User: The target is an RNA polymerase sigma factor from a Saprospiraceae bacterium, possibly just one domain of it: MNERIVTDEQIMMQVKDGGLRQLALLFERYQVPIYRYFLQTLQDQTLSEDLTQNVFERIIKYRHSFRDDSIFKHWIFSIARNVRHDHYRSNQFTVPWEGQENEERAYSAEEQLVHVEDNGKLHRALNQLDPEYREVLILTRFEDMKYKEVAKIMGCTEGTIKSKVHRAIQKLKHLYLKEEAYENLG

The starting design is a 64-residue minibinder: SEIDELLDALIKIIEEVERTKPPKKTKKAIKKVIEKSLAILEEHEDDNSSELRVLKIIVRVFLP

The two are predicted to dock like this:
Amino acid sequence: MNERIVTDEQIMMQVKDGGLRQLALLFERYQVPIYRYFLQTLQDQTLSEDLTQNVFERIIKYRHSFRDDSIFKHWIFSIARNVRHDHYRSNQFTVPWEGQENEERAYSAEEQLVHVEDNGKLHRALNQLDPEYREVLILTRFEDMKYKEVAKIMGCTEGTIKSKVHRAIQKLKHLYLKEEAYENLG
Amino acid sequence: SEIDELLDALIKIIEEVERTKPPKKTKKAIKKVIEKSLAILEEHEDDNSSELRVLKIIVRVFLP
């Protein structure tokens, strides 16, 4: 038997049937991508850890809502988006784009793993994007989701996602070149 | 292994608690036993990360 063939969907079907221990496999696969999604959209390490745990709590609570014709990656990121939105509604709209947090360096290698790309300028430019544009780039480029899937998650049309990605890339290029000019002056 | 069997047994006990919905007093007693078992598992494991972390989440959901 080939171990590499066990899909997320097959594991989730076992979790639905009372095999809650099998959730550890999905946790291993998704805890980092989900934490990264929150960190990149909220820029708050402690909150991102809390919301990541909340996502897995919801998977357990709502496990029977997962349909056998669904894509697990699509479902878990829909949950993550809902968790983020519920947090905003509870704590108003004071989550800042930049000023509430600098990324605290208290966290160790795990946080560094999330940011281990030789793209520090790119990550700083992403953090300056409006959250809506940042989210669409994270889902399409970092999580490698198709525009149709992102449209379902974000509750809009595929054409709207395509337009947002185009605008987001143009804005990102501008911000990236601005960052590069700063470093060359220093 | 014996640690894997213990983890599975604890999760099955939690699943049975959720299925039977025993009185609050009984839930509290079961929670206390599970928490002691978790403490023992934490002492013996430096790498039981995903499974132990998931067990803790399961406890939080079903035995709050």

Where do they meet?

Expert: The site is a mostly helical surface of the target. The binder's first helix lies against target Leu20 and Arg21. Its third helix covers hydrophobic target residues, including Leu23, Ala24, Phe27, Phe56 and Ile60, and reaches polar ones such as Glu28, Gln31 and Glu57. All structures and binding effects here are computed estimates that only experiments could confirm.

User: Each variant is compared with the parent, the best design so far. What does p.Glu15Leu do in the binder's first helix?

Expert: It gives a better predicted binder. Glu15 rests against target Leu20 and hydrogen-bonds to its backbone. Leucine gives up that bond but keeps the side-chain contact, and a nonpolar residue probably suits this greasy neighbour better than a charged one. This variant becomes the parent.

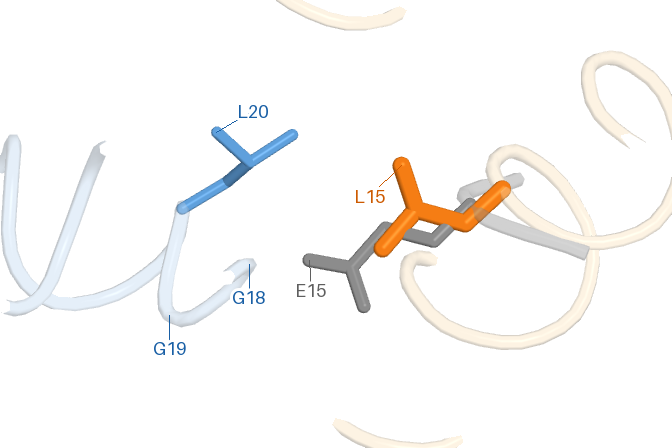
The p.Glu15Leu swap beside target Gly18, Gly19 and Leu20, with the old side chain in gray, the new one in orange and target residues in blue. Dashes in these pictures mark polar contacts in a single prediction; the discussion ignores those that don't recur across predictions.

User: What about p.Asp8Leu, in the same helix?

Expert: The modelled interaction gets much weaker. In the parent, Asp8 lies against target Arg21 and forms a salt bridge with it. Leucine cannot pair with that positive charge, which may explain why the variant has no reliable placement on the target.

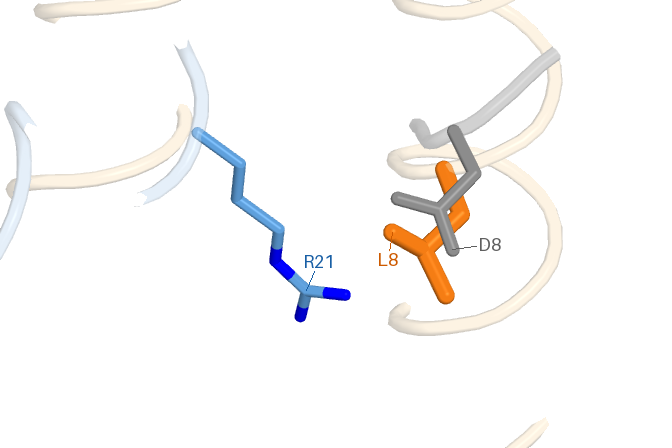
The p.Asp8Leu swap and target Arg21.

User: And p.Val61Leu, in the third helix?

Expert: This is a far poorer predicted binder. Val61 nestles among target Glu57, Ile60 and Lys61, whereas the leucine variant settles into no dependable arrangement. Both residues are hydrophobic, so leucine's extra length or different branching is the likely problem.

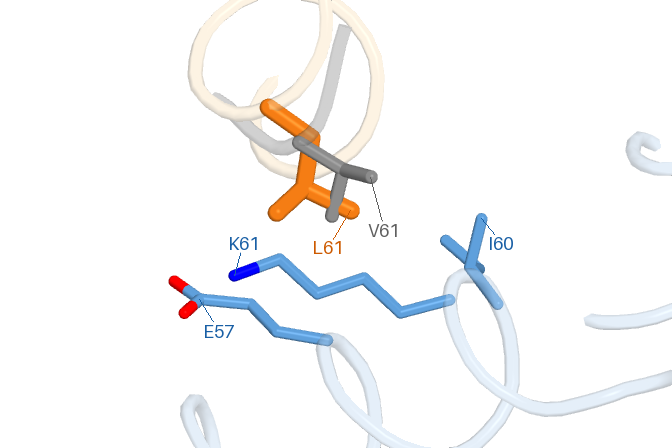
The p.Val61Leu swap with target Glu57, Ile60 and Lys61.

User: How does p.Val54Phe fare?

Expert: It greatly weakens the modelled interaction. Val54, in the third helix, sits against the hydrophobic patch of target Leu23, Ala24 and Phe27. With phenylalanine, the complex cannot be modelled with confidence, perhaps because the ring needs more room than the patch offers.

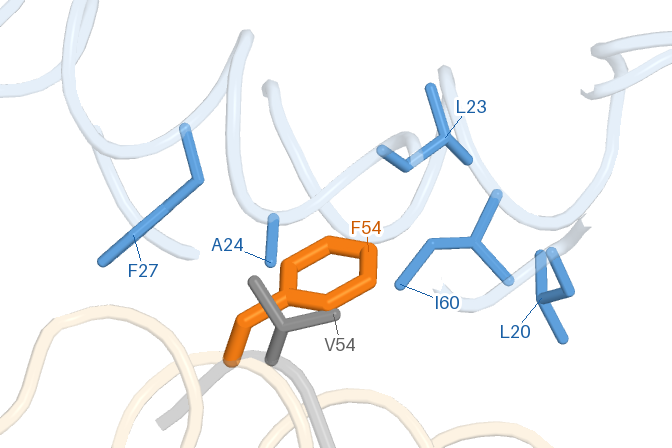
The p.Val54Phe swap among target Leu20, Leu23, Ala24, Phe27 and Ile60.

User: What happens next door, with p.Arg53Gly?

Expert: The result is a much poorer predicted binder. Arg53 lies along target Phe27 and, in the starting design, hydrogen-bonds to target Gln31. The glycine variant has no trustworthy docking position. Glycine removes the side chain and also tends to destabilize helices, and either effect could be responsible.

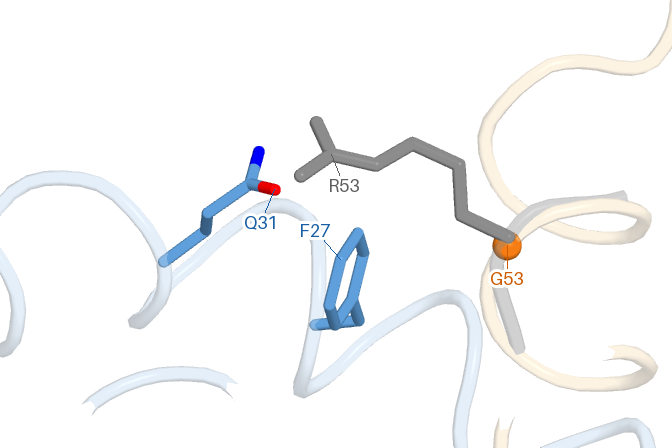
The p.Arg53Gly swap near target Phe27 and Gln31.

User: What does p.Arg60Met do, further along that helix?

Expert: The modelled interaction gets weaker. Binder Arg60 forms a salt bridge with target Glu57, while methionine instead touches target Gln53. Elsewhere, binder Asp8 loses its close packing with target Arg21. An uncharged contact seems a poor trade for the charge pair.

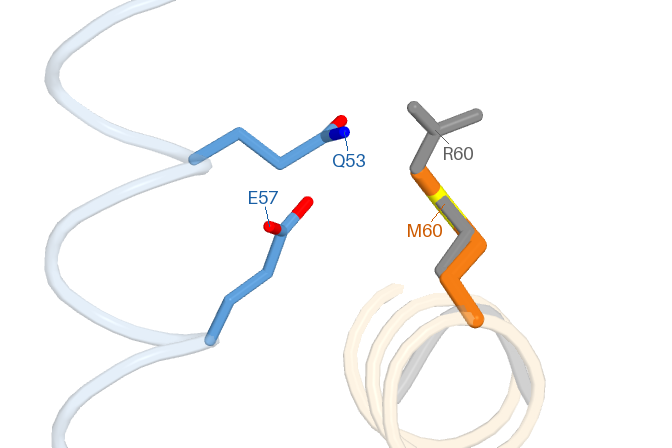
The p.Arg60Met swap with target Gln53 and Glu57.

User: And p.Asp8Gln?

Expert: It makes a far poorer predicted binder. Glutamine hardly reaches target Arg21, so aspartate's salt bridge is gone. Binder Asp4 also loses its backbone hydrogen bond with that arginine, although binder Ser50 gains a hydrogen bond to target Glu28. Taken with the leucine result, this suggests that position 8 needs the negative charge, and polarity alone is not enough.

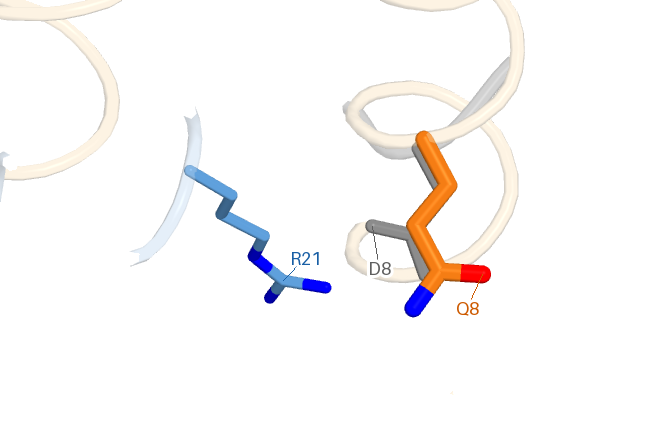
The p.Asp8Gln swap beside target Arg21.

User: How about p.Ser50Gln, in the third helix?

Expert: With this swap, the modelled interaction weakens. Ser50 sits against target Glu28, whereas glutamine extends to target Phe27 and hydrogen-bonds to target Gln31. These new contacts apparently do not make up for the short serine's fit beside Glu28.

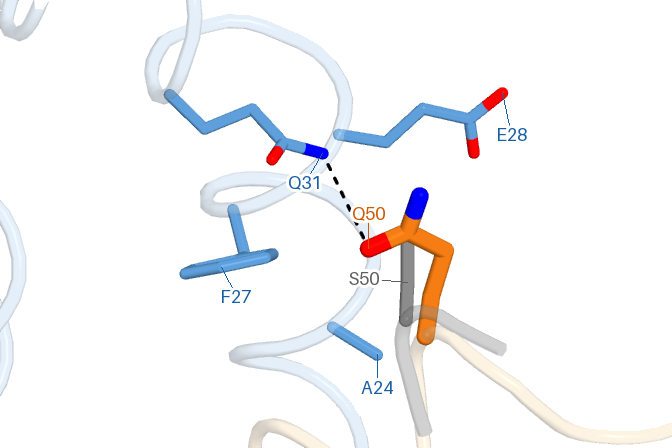
The p.Ser50Gln swap with target Ala24, Phe27, Glu28 and Gln31.

User: What comes of p.Ile58Leu, also in the third helix?

Expert: It yields a much poorer predicted binder. Both side chains touch target Leu20 and Ile60, so the direct contacts do not explain the drop. Binder Ser50 gains the hydrogen bond to target Glu28, but binder Asp8 packs less closely with target Arg21, and binder Phe62 leaves target Leu20. Leucine's different branching may disturb its neighbours.

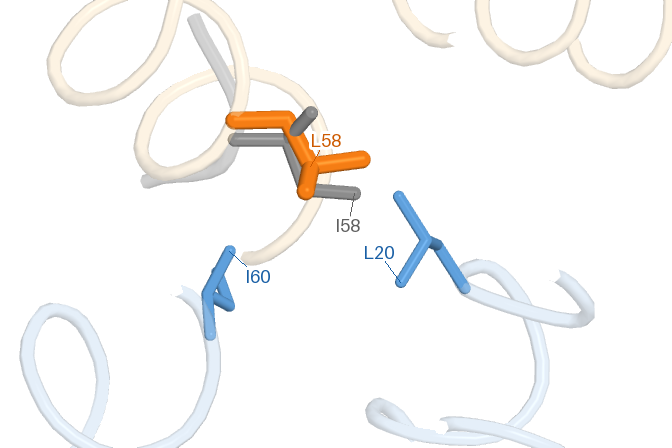
The p.Ile58Leu swap with target Leu20 and Ile60.

User: And p.Val61Phe?

Expert: The modelled interaction is far weaker. Valine's fit against target Glu57, Ile60 and Lys61 gives way to an uncertain placement of the whole binder. Since leucine has the same effect, the spot probably has room only for a compact side chain.

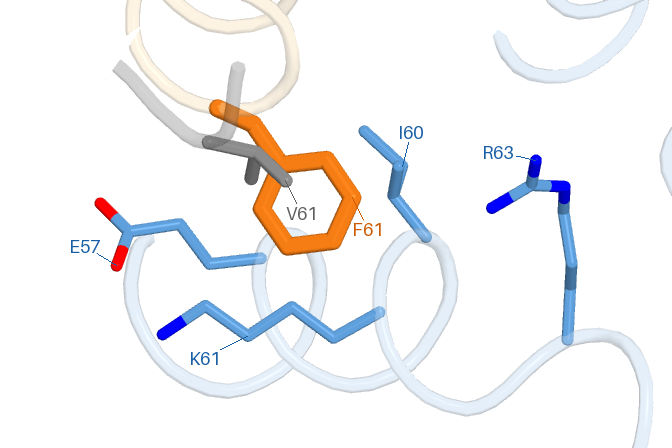
The p.Val61Phe variant laid onto the parent's pose, with target Glu57, Ile60, Lys61 and Arg63.

User: What does p.Ile58Thr do?

Expert: It produces a better predicted binder and becomes the parent. Threonine only grazes target Leu20 and Ile60, which isoleucine contacts fully. Around it, binder Ile11 shifts from target Arg21 to Leu20, and binder Phe62 leaves Leu20. Binder Glu18 gains a salt bridge with target Arg63, and binder Ser50 a hydrogen bond to target Glu28. Threonine is smaller than isoleucine but, unlike leucine, shares its branching near the backbone, which may let the helices settle more favorably.

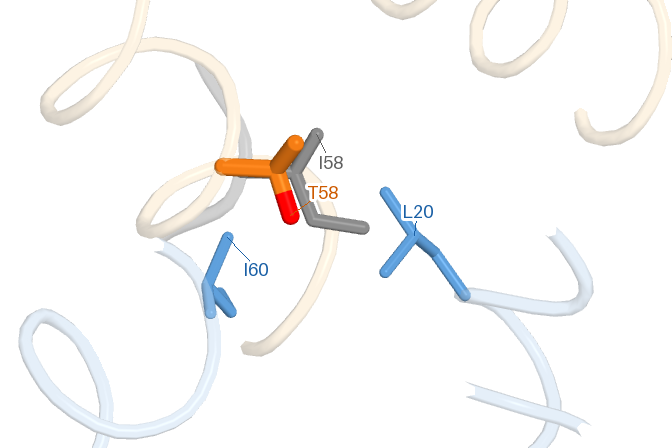
The p.Ile58Thr swap beside target Leu20 and Ile60.

User: Back in the first helix, what about p.Leu15Ile?

Expert: The modelled interaction becomes much weaker. Leucine and isoleucine both touch target Gly18 and Leu20, so the contacts offer no explanation. Isoleucine's branching near the backbone may fit less well at this point in the helix.

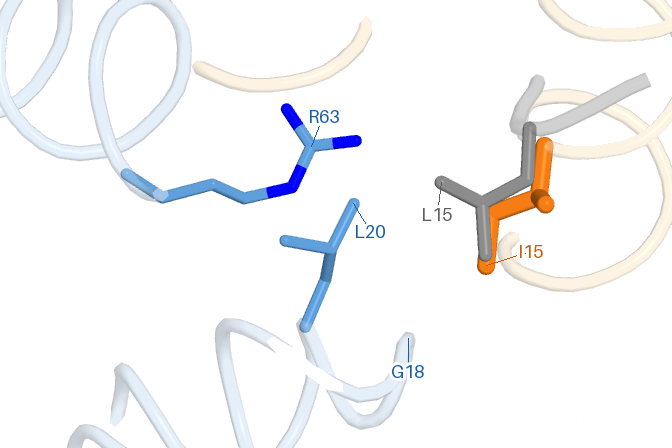
The p.Leu15Ile swap with target Gly18, Leu20 and Arg63.

User: How does p.Ile11Met compare?

Expert: The modelled interaction is essentially unchanged. Ile11, in the first helix, touches target Leu20, and methionine reaches target Arg21 as well. Its flexibility may offset the added contact. The parent keeps isoleucine.

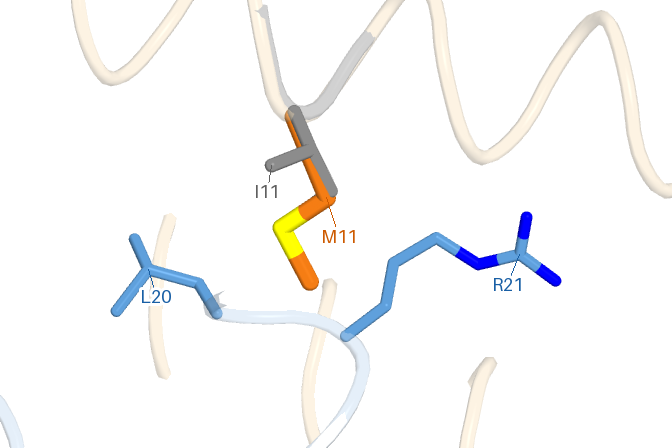
The p.Ile11Met swap near target Leu20 and Arg21, with the parent laid onto the variant's pose.

User: And p.Ile11Phe?

Expert: This one is a better predicted binder, and it becomes the parent. Phenylalanine extends isoleucine's contact with target Leu20 to include Arg21, while binder Asp8 loses packing against Arg21 and binder Leu15 against Leu20. Methionine spans the same target residues without a gain, so the benefit may come from the rigid, flat ring, a good partner for both leucine and arginine.

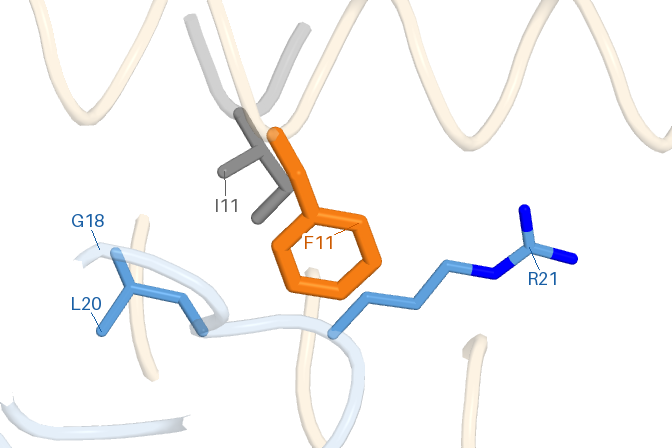
The p.Ile11Phe swap with target Gly18, Leu20 and Arg21.

User: What is the effect of p.Leu7Met, a turn earlier?

Expert: It leaves the modelled interaction about the same. Either side chain rests against target Arg21, and their similar size and nonpolar character probably serve equally well. Leucine stays.

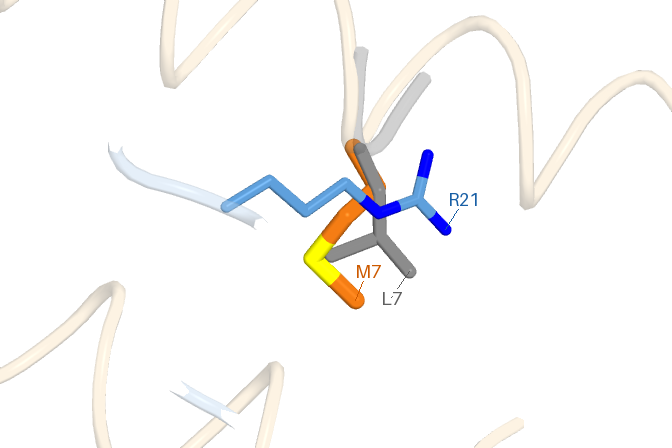
The p.Leu7Met swap beside target Arg21.

User: And p.Ser50Arg?

Expert: It is a poorer predicted binder. Ser50 touches target Ala24 and Glu28 and hydrogen-bonds to the latter. Arginine lies against target Phe27 and Glu28 but forms neither that bond nor a salt bridge, though binder Leu15 regains contact with target Leu20. As with glutamine, a long side chain seems ill-suited here.

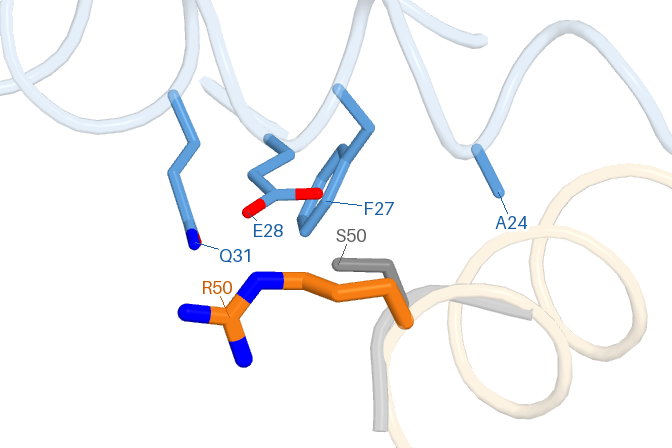
The p.Ser50Arg swap with target Ala24, Phe27, Glu28 and Gln31.

User: Which design comes out best overall?

Expert: The one carrying p.Ile11Phe+p.Glu15Leu+p.Ile58Thr, a far better predicted binder than the start, with a confidently modelled interface: SEIDELLDALFKIILEVERTKPPKKTKKAIKKVIEKSLAILEEHEDDNSSELRVLKITVRVFLP

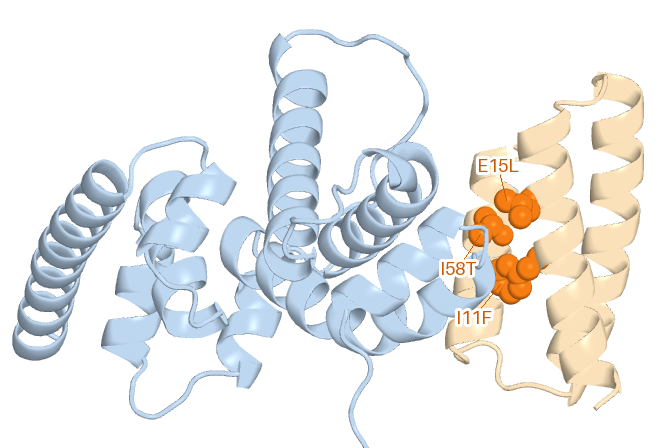
The final complex, with the target in pale blue, the binder in pale orange and side chains that differ from the start as orange spheres.

User: What does this target want from a binder?

Expert: The predictions favor acidic residues around target Arg21, supplied by binder Asp4, Asp8 and Glu51. Of these, only Asp8 is varied, and neither neutral replacement is tolerated. Nearby, they favor an aromatic ring at binder position 11, spanning target Leu20 and Arg21, and leucine at 15, beside target Gly18. Position 7 accepts leucine or methionine.

On the third helix, compact hydrophobic side chains are preferred: binder Val54 against target Leu23, Ala24 and Phe27, and binder Val61 against target Glu57 and Ile60. Binder Ile57, never swapped, spans target Phe27, Phe56 and Ile60, and the small Thr58 is favored beside that same Ile60. Around this core, binder Ser50 pairs with target Glu28, binder Arg53 with target Phe27, binder Arg60 with target Glu57, and binder Glu18 with target Arg63.

The predictions argue against larger side chains at binder positions 50, 54 and 61, lost charge at 8 or 60, and glycine at 53. Even exchanging leucine and isoleucine is costly at 15 and 58, so shape appears to matter as much as hydrophobicity.